Researcher: The surface this nanobody covers is a patch of loops on a BspA family leucine-rich repeat surface protein from Vibrio.

The target sequence is ISAWNMSNAQTVMNMFAGARKFNQNISAWNMSNVNHFGNMFQETLAFNQDISGWDMSSGQNFSGMFQNAYAFNQDISAWNVSSGIYFNNMFKAANAFNQDISSWDVAAAASWYDFNFASSLASENIPAKFR

The starting nanobody is QVQLQESGGGLVQPGGSLRLSCAASGSISSYRDFGWYRQPPGKQREWVATILSDGDTAYADSVKGRFAISRDNAKNTVYLQMNDLKPEDTAVYYCNALGGSEGSWGQGTQVTVSS

The predicted pose of the binder on its target:
């Protein structure tokens, strides 16, 4: 599915939710028009592809995007999440994830409960607003 | 809530094998997830493997193909079979039902891989 044209997509909510074995290379997907990433990789036990190059600047809803995404640990610190409003559960139970995302611009965020609950993501590595 | 106790660690040469056990004080059949974590010398605790109640497993890339997690609900025990051990596997190993900073941690069992 690496060659899928995503340039017109506005939502990927639940796209791979529960896809426990999914780990295909989707790094080349054009995500620049996507607003809703809710639960996109929820319960993806194997996914760990490098999506650091995705343009996240239109993203508004990141709720649960990596909830229970056990293997994911790519450096996404450079993502532009400044349009983000909902961050609830984004890394909840993300067993492997511990990248320094403390520099993310989250000024627009309205909610972030359980952002890193039960994950390996340390408090010093999350945006100060969420601590 | 259950209490967890790790055992089975020791000193082993590179290429060797060890089997770790995580014994629970009560029934584990209702818990969805059990995981193994490890803390290498001077480093933060890191995730190693998880087993779900339906038997599905997940592994960190560094141990995939060498380690196997299993659970025996009748014995209330979770196991980690570690094969082809390498010096970088040296750590205190912990099991946990909730994961991350929120879980109830046991005392851990030391694994040392050295020639």
């Amino acid at each position: 599915i690496s060659a899928w044209n995503m340039s017109n997509a506005q939502t990927v909510m639940n796209m791979f939710a529960g896809a426990r074995k999914f780990n295909q290379n989707i790094s080349a997907w054009n995500m620049s028009n996507v607003n809703h990433f809710g639960n996109m990789f929820q319960e993806t036990l194997a996914f760990n592809q490098d999506i650091s190059g995705w343009d996240m600047s239109s993203g508004q809803n990141f709720s649960g995007m990596f909830q229970n995404a056990y293997a994911f640990n790519q450096d996404i610190s450079a993502w532009n999440v400044s349009s983000g409003i909902y961050f609830n559960n984004m890394f909840k139970a993300a067993n492997a994830f511990n990248q320094d995302i403390s520099s993310w611009d989250v000024a627009a965020a309205a909610s972030w409960y359980d952002f890193n609950f039960a994950s390996s993501l340390a408090s010093e590595n999350i945006p100060a607003k969420f601590r | 809530q259950v209490q967890l106790q790790e055992s089975g660690g020791g000193l082993v040469q590179p290429g060797g094998s060890l089997r770790l056990s995580c014994a629970a004080s009560g029934s584990i059949s209702s818990y969805r997830d059990f995981g193994w974590y490890r803390q290498p010398p001077g480093k933060q605790r890191e995730w190693v493997a998880t087993i779900l109640s339906d038997g599905d497993t997940a592994y960190a890339d560094s141990v995939k193909g060498r380690f196997a997690i299993s659970r025996d609900n009748a014995k209330n025990t979770v196991y980690l079979q570690m094969n082809d051990l390498k010096p970088e596997d040296t750590a205190v190993y912990y099991c946990n039902a909730l994961g991350g900073s929120e879980g109830s941690w046991g005392q851990g069992t030391q694994v040392t891989v050295s020639s």

What does that patch offer?

Modeller: A charged edge at target Arg20 and Glu43, a packing surface around Leu45 and Tyr70, polar Asn95, and a nonpolar spot at Phe117 and Ala118. Numbering is sequential along each chain, without an antibody scheme. Every structure and effect on binding here is computed rather than measured.

Researcher: Might the binder's Asp33→Tyr mutant be expected to bind more poorly?

Modeller: Yes, poorer binding is expected. Asp33, in CDR1, packs against target Tyr70 and hydrogen-bonds to it. A bulky ring may fit badly there, but the mutant has no reliable pose to show it.

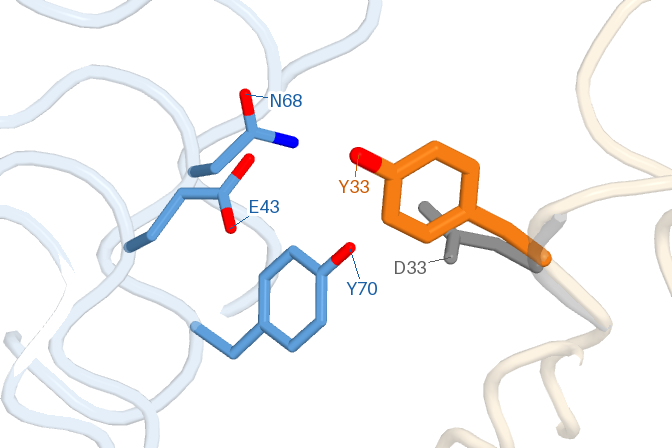
Asp33→Tyr laid onto the parent pose, with the old side chain gray, the new one orange, and target Glu43, Asn68 and Tyr70 blue. These views use one predicted model apiece and draw its polar contacts as dashes; only those that persist from model to model count as bonds in the text.

Researcher: Tell me what Asp54→Glu does to affinity.

Modeller: It lowers predicted affinity sharply. Asp54, in CDR2, forms a salt bridge with target Arg20. Glutamate keeps the charge but adds a methylene, so reach may matter, although the mutant's placement is uncertain.

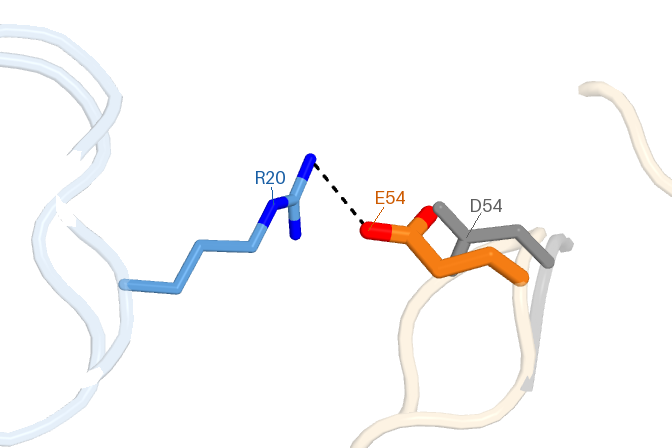
Asp54→Glu beside target Arg20.

Researcher: Can you tell me whether Asp33→Ser improves or worsens binding?

Modeller: It greatly worsens predicted binding. Serine may be too small to reproduce aspartate's contacts with target Tyr70, but no dependable pose confirms that.

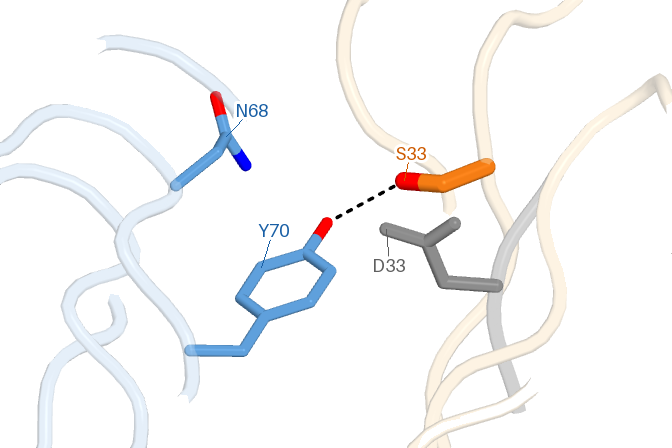
Asp33→Ser with target Asn68 and Tyr70.

Researcher: Might Arg32→Asp bind more poorly?

Modeller: Yes, weaker binding is predicted. Arg32, in CDR1, pairs with target Glu43 while lying near the like charge of Arg20. The mutant cannot be placed with confidence, but aspartate would plausibly trade that salt bridge for repulsion from Glu43.

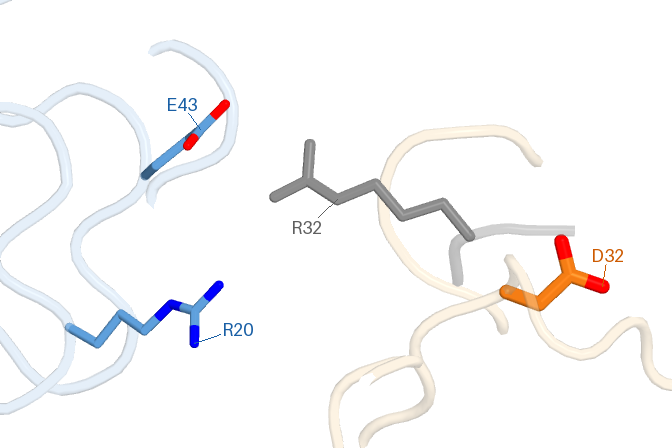
Arg32→Asp with target Arg20 and Glu43.

Researcher: What does Gly100→Arg do to affinity?

Modeller: Predicted affinity stays about the same. In CDR3, the glycine grazes target Ala118 and Ser119, and arginine only brushes Phe117. Binder Leu52 loses its packing against target Tyr70, at no evident net cost.

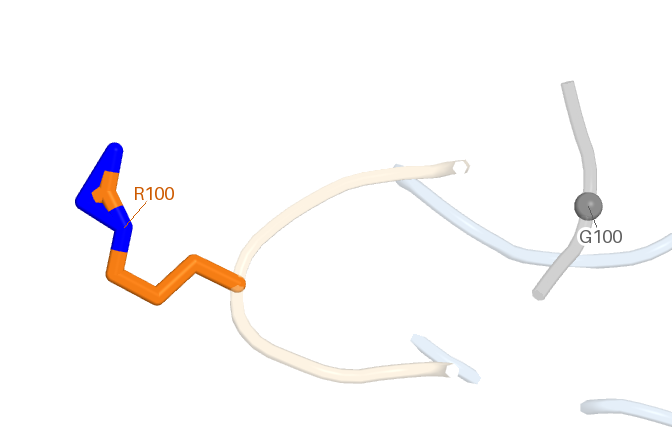
Gly100→Arg, with the old binder laid onto the new pose and no target residue near enough to draw.

Researcher: Does Asp33→His/Gly100→Arg improve or worsen binding?

Modeller: Neither; it looks neutral in the prediction, so the parent sequence stays. Histidine preserves the hydrogen bond and packing with target Tyr70, while Arg100 finds no lasting partner. The pose shifts: binder Tyr37 settles against target Asn95, and binder Trp47 leaves Asn95 and Ala96. Binder Gln44 trades its hydrogen bond to target Asn98 for bonds to that residue's backbone and to Asn73.

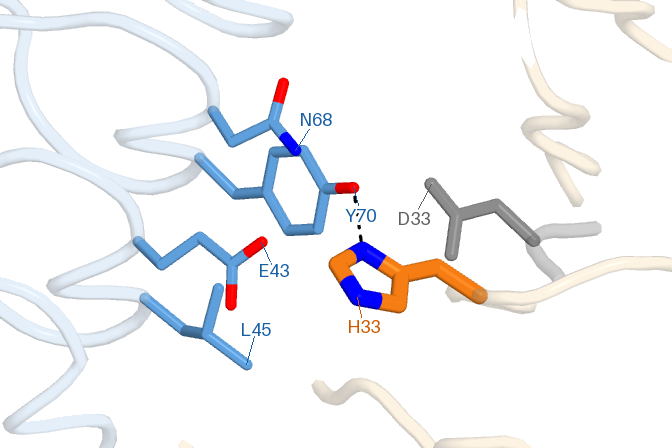
Asp33→His with target Glu43, Leu45, Asn68 and Tyr70.

Researcher: Might Gly103→Gln be expected to bind more poorly?

Modeller: No; it is predicted to bind far better, and becomes the parent sequence. This CDR3 glycine has no consistent contact, whereas glutamine rests against target Ala118. Elsewhere, binder Leu98 gains packing with target Phe117, and binder Arg32 and Tyr37 gain hydrogen bonds to target Tyr70 and Asn95, respectively. Replacing a flexible glycine may steady the loop and help seat the wider interface.

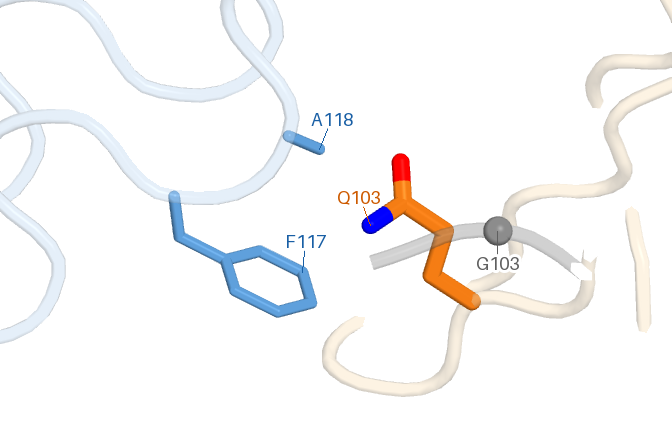
Gly103→Gln with target Phe117 and Ala118.

Researcher: Tell me what Asp33→Asn does to that parent's affinity.

Modeller: It lowers computed affinity greatly. Asparagine has a similar shape without the charge, and still hydrogen-bonds to target Tyr70. Neighbouring binder Arg32, however, loses its own bond to Tyr70, which may contribute.

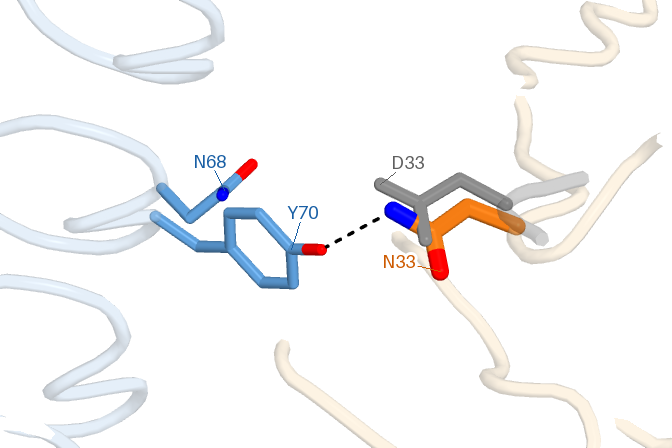
Asp33→Asn with target Asn68 and Tyr70.

Researcher: Can you tell me whether Asp54→Glu/Leu98→Asn improves or worsens binding?

Modeller: It worsens modelled binding severely. Glu54 retains the salt bridge to target Arg20. In CDR3, leucine's packing against target Phe117 and Ala118 gives way to asparagine's faint contact with Ala93 and Ala118. Losing nonpolar contact may hurt, but Asp54→Glu alone is already damaging in the starting design.

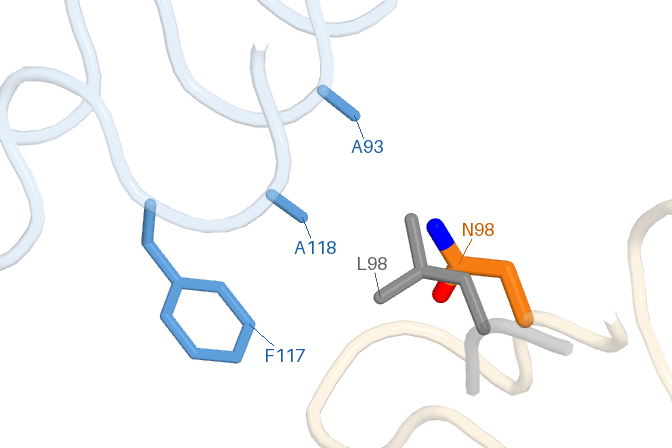
Leu98→Asn with target Ala93, Phe117 and Ala118.

Researcher: Might Leu52→Ile/Leu98→Arg bind more poorly?

Modeller: No; similar binding is expected. Isoleucine preserves leucine's CDR2 packing against target Leu45 and Tyr70. Arg98 gives up target Phe117 but lies against Ala93 and hydrogen-bonds to Asn95 and the Ala118 backbone, which may compensate. Neither substitution is kept.

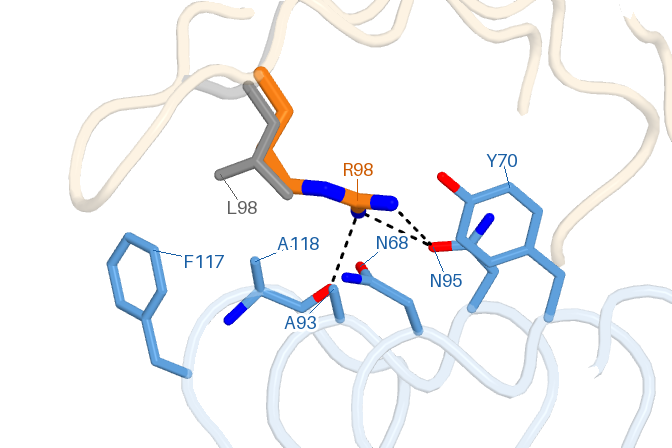
Leu98→Arg with target Ala93, Asn95, Phe117 and Ala118.

Researcher: What does Asp56→Glu/Ser101→Thr do to affinity?

Modeller: It leaves predicted affinity about level, and the parent sequence stands. In CDR2, aspartate's salt bridge to target Arg20 becomes simple packing, suggesting this bridge is dispensable. In CDR3, serine skims target Lys92, Asp114 and Phe117, and threonine skims only Phe117.

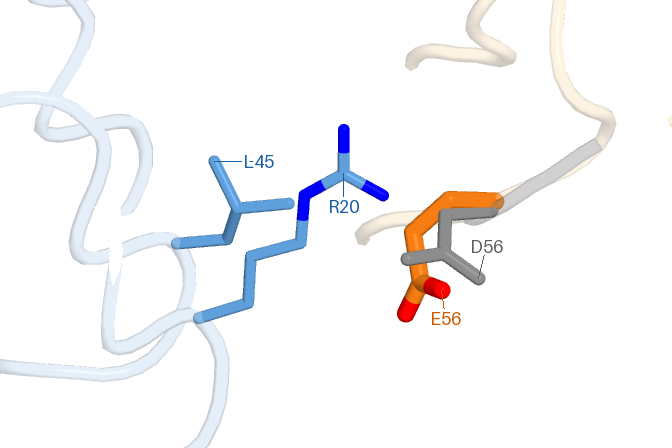
Asp56→Glu with target Arg20 and Leu45.

Researcher: Does Gly100→Tyr improve or worsen binding?

Modeller: It makes predicted binding much worse. Both residues make only glancing contact with target Lys92 and Phe117, so the contacts don't explain it. Nor does size alone, since the starting design tolerates arginine here.

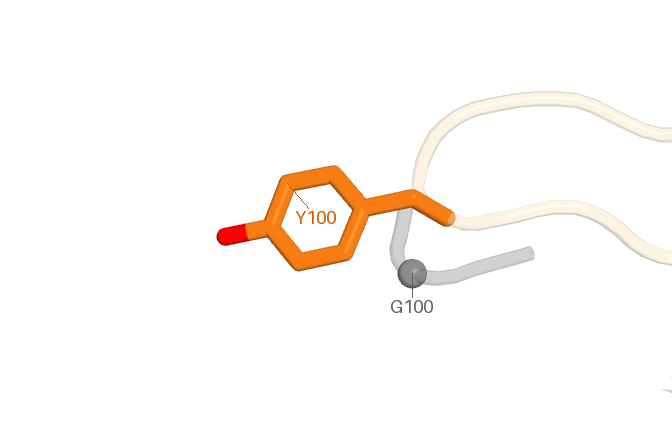
Gly100→Tyr, with no target residue near enough to draw.

Researcher: Might Leu52→Ile/Asp56→Pro be expected to bind more poorly?

Modeller: Yes, far poorer binding is expected. In the parent, Leu52 covers target Leu45 and Tyr70 and Asp56 pairs with target Arg20; the mutant has no trustworthy pose. Isoleucine is tolerated in another pairing, so suspicion falls on proline, which removes a charge and constrains the backbone, though its effect isn't isolated.

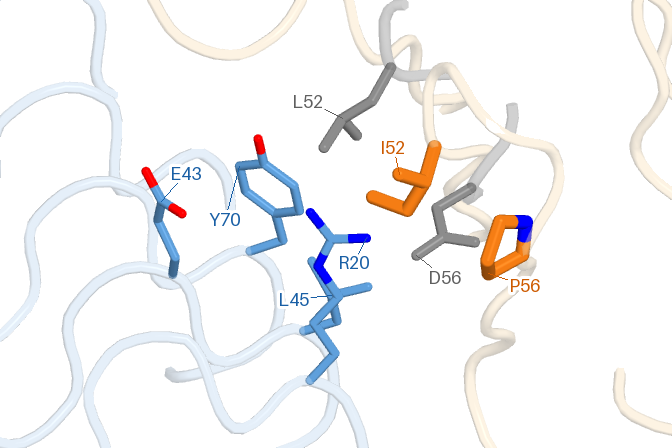
Leu52→Ile/Asp56→Pro with target Arg20, Glu43, Leu45 and Tyr70.

Researcher: Tell me what Arg32→Lys/Asp56→Glu does to affinity.

Modeller: It lowers predicted affinity. Lysine keeps the salt bridge to target Glu43 and no longer lies close to Arg20, but loses arginine's hydrogen bond to Tyr70. Binder Glu56 leans on target Arg20 and forms its salt bridge with Lys21 instead. Either change could contribute.

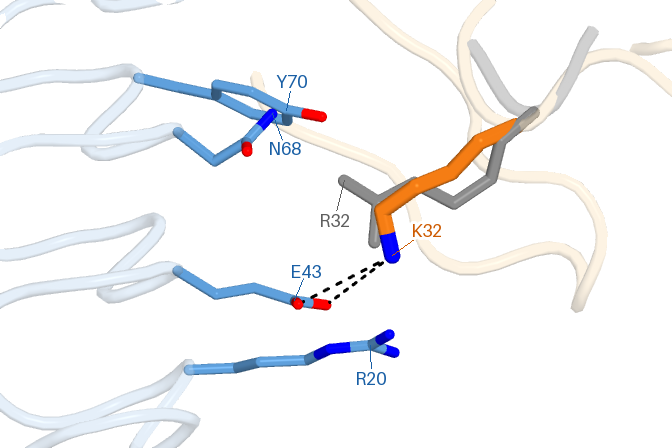
Arg32→Lys with target Arg20, Glu43, Asn68 and Tyr70.

Researcher: Can you tell me whether Asp54→Met/Ser101→Asp improves or worsens binding?

Modeller: It worsens computed binding greatly. Uncharged methionine loses the salt bridge to target Arg20 and finds no stable replacement, and binder Leu52 comes off target Leu45. Of serine's light contacts, Asp101 retains only target Phe117. The lost bridge is a plausible cause, but the substitutions can't be separated.

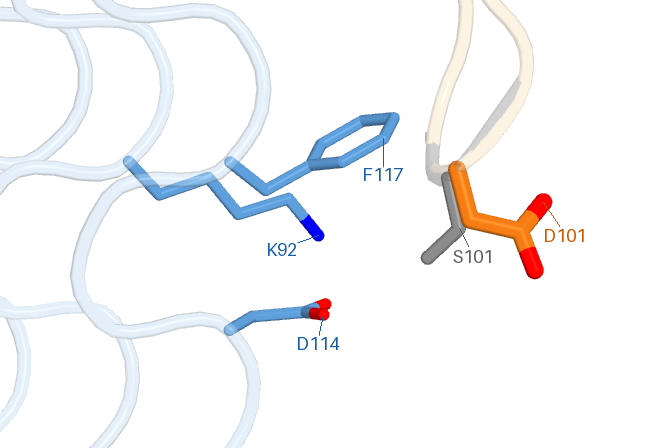
Ser101→Asp with target Lys92, Asp114 and Phe117.

Researcher: Might Ser101→Arg/Glu102→Ile bind more poorly?

Modeller: No; it is predicted to bind better, and both substitutions enter the parent sequence. Arg101 keeps only the slight contact with target Phe117, and Ile102 loses glutamate's brush with that ring, so the contacts don't explain the gain. A more positive CDR3 or a changed loop shape might help, and neither substitution can take the credit alone.

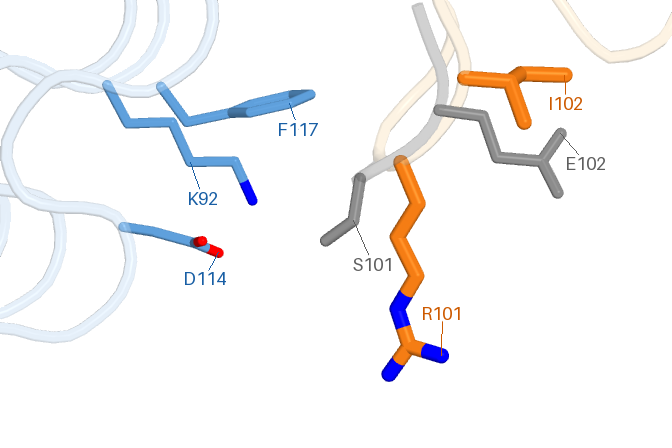
Ser101→Arg/Glu102→Ile with target Lys92, Asp114 and Phe117.

Researcher: What does Arg32→Lys/Asp33→Thr do to affinity?

Modeller: It leaves modelled affinity roughly unchanged and isn't carried forward. Both hydrogen bonds to target Tyr70 disappear, but threonine packs against that residue, and lysine still pairs with target Glu43 while avoiding Arg20. New packing and reduced repulsion may offset the losses.

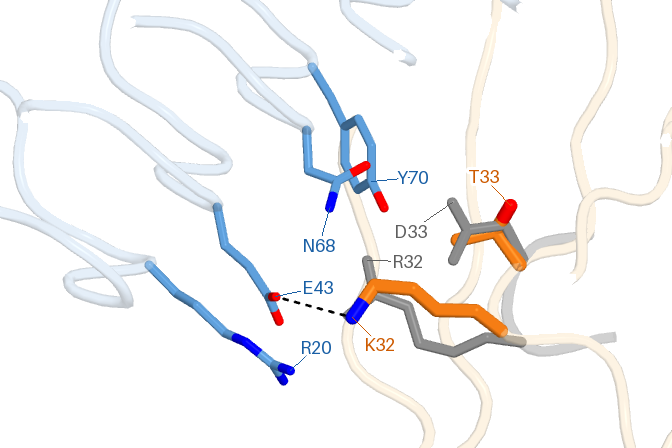
Arg32→Lys/Asp33→Thr with target Arg20, Glu43, Asn68 and Tyr70.

Researcher: Does Leu52→Lys improve or worsen binding?

Modeller: It worsens predicted binding. Lysine gives up target Leu45, packs against Tyr70 and the like-charged Arg20, and gains a salt bridge to Glu43 and a hydrogen bond to Tyr70. Binder Arg32 loses those same two bonds, along with its closeness to Arg20. Lysine thus seems to take over existing partners at the cost of nonpolar packing.

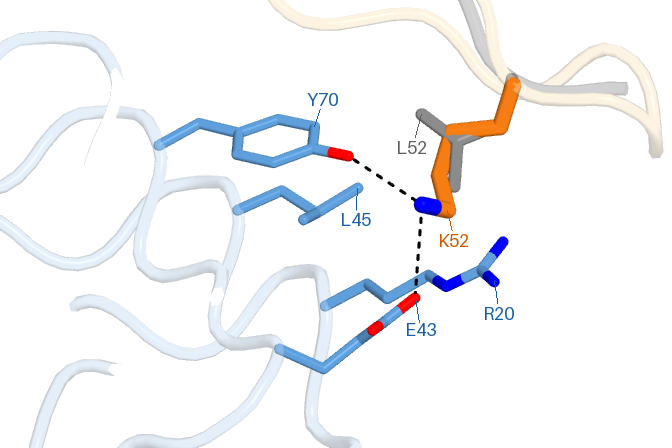
Leu52→Lys with target Arg20, Glu43, Leu45 and Tyr70.

Researcher: Which design is best overall?

Modeller: The one carrying Gly103→Gln and Ser101→Arg/Glu102→Ile. It is predicted to bind far better than the start, with a confidently modelled interface.

Its sequence is QVQLQESGGGLVQPGGSLRLSCAASGSISSYRDFGWYRQPPGKQREWVATILSDGDTAYADSVKGRFAISRDNAKNTVYLQMNDLKPEDTAVYYCNALGGRIQSWGQGTQVTVSS

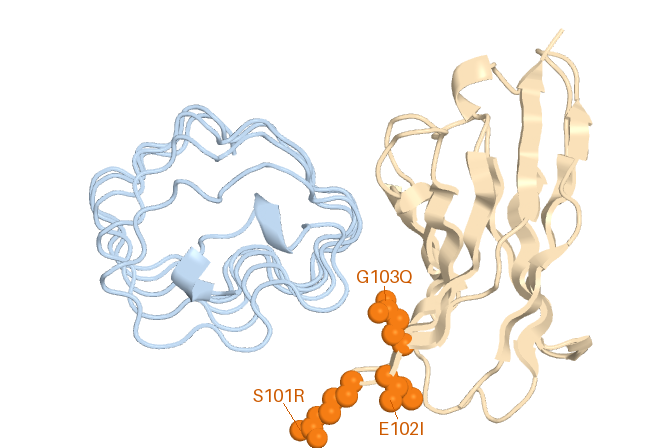
The whole final complex, with the target pale blue, the binder pale orange, and side chains that differ from the start as orange spheres.

Researcher: What does this target want from a binder?

Modeller: The predictions favor a short acid at binder position 54 facing target Arg20, a positive side chain at 32 for target Glu43, and a branched nonpolar one at 52 over target Leu45 and Tyr70. Binder Trp47 and Thr50 cover target Tyr70 and Asn95, with binder Tyr37 also on Asn95, though no substitution tests them.

At target Phe117 and Ala118, they favor binder Gln103 and Leu98, with arginine at 98 tolerated alongside Ile52. Binder Arg101 and Ile102 help as a pair despite little contact. Position 33 follows no simple charge rule: aspartate suits it, histidine and threonine are tolerated in double mutants, and tyrosine, serine and asparagine fare badly.

The predictions also argue against an acid at 32, lysine at 52, a longer side chain at 54, tyrosine at 100 and probably proline at 56.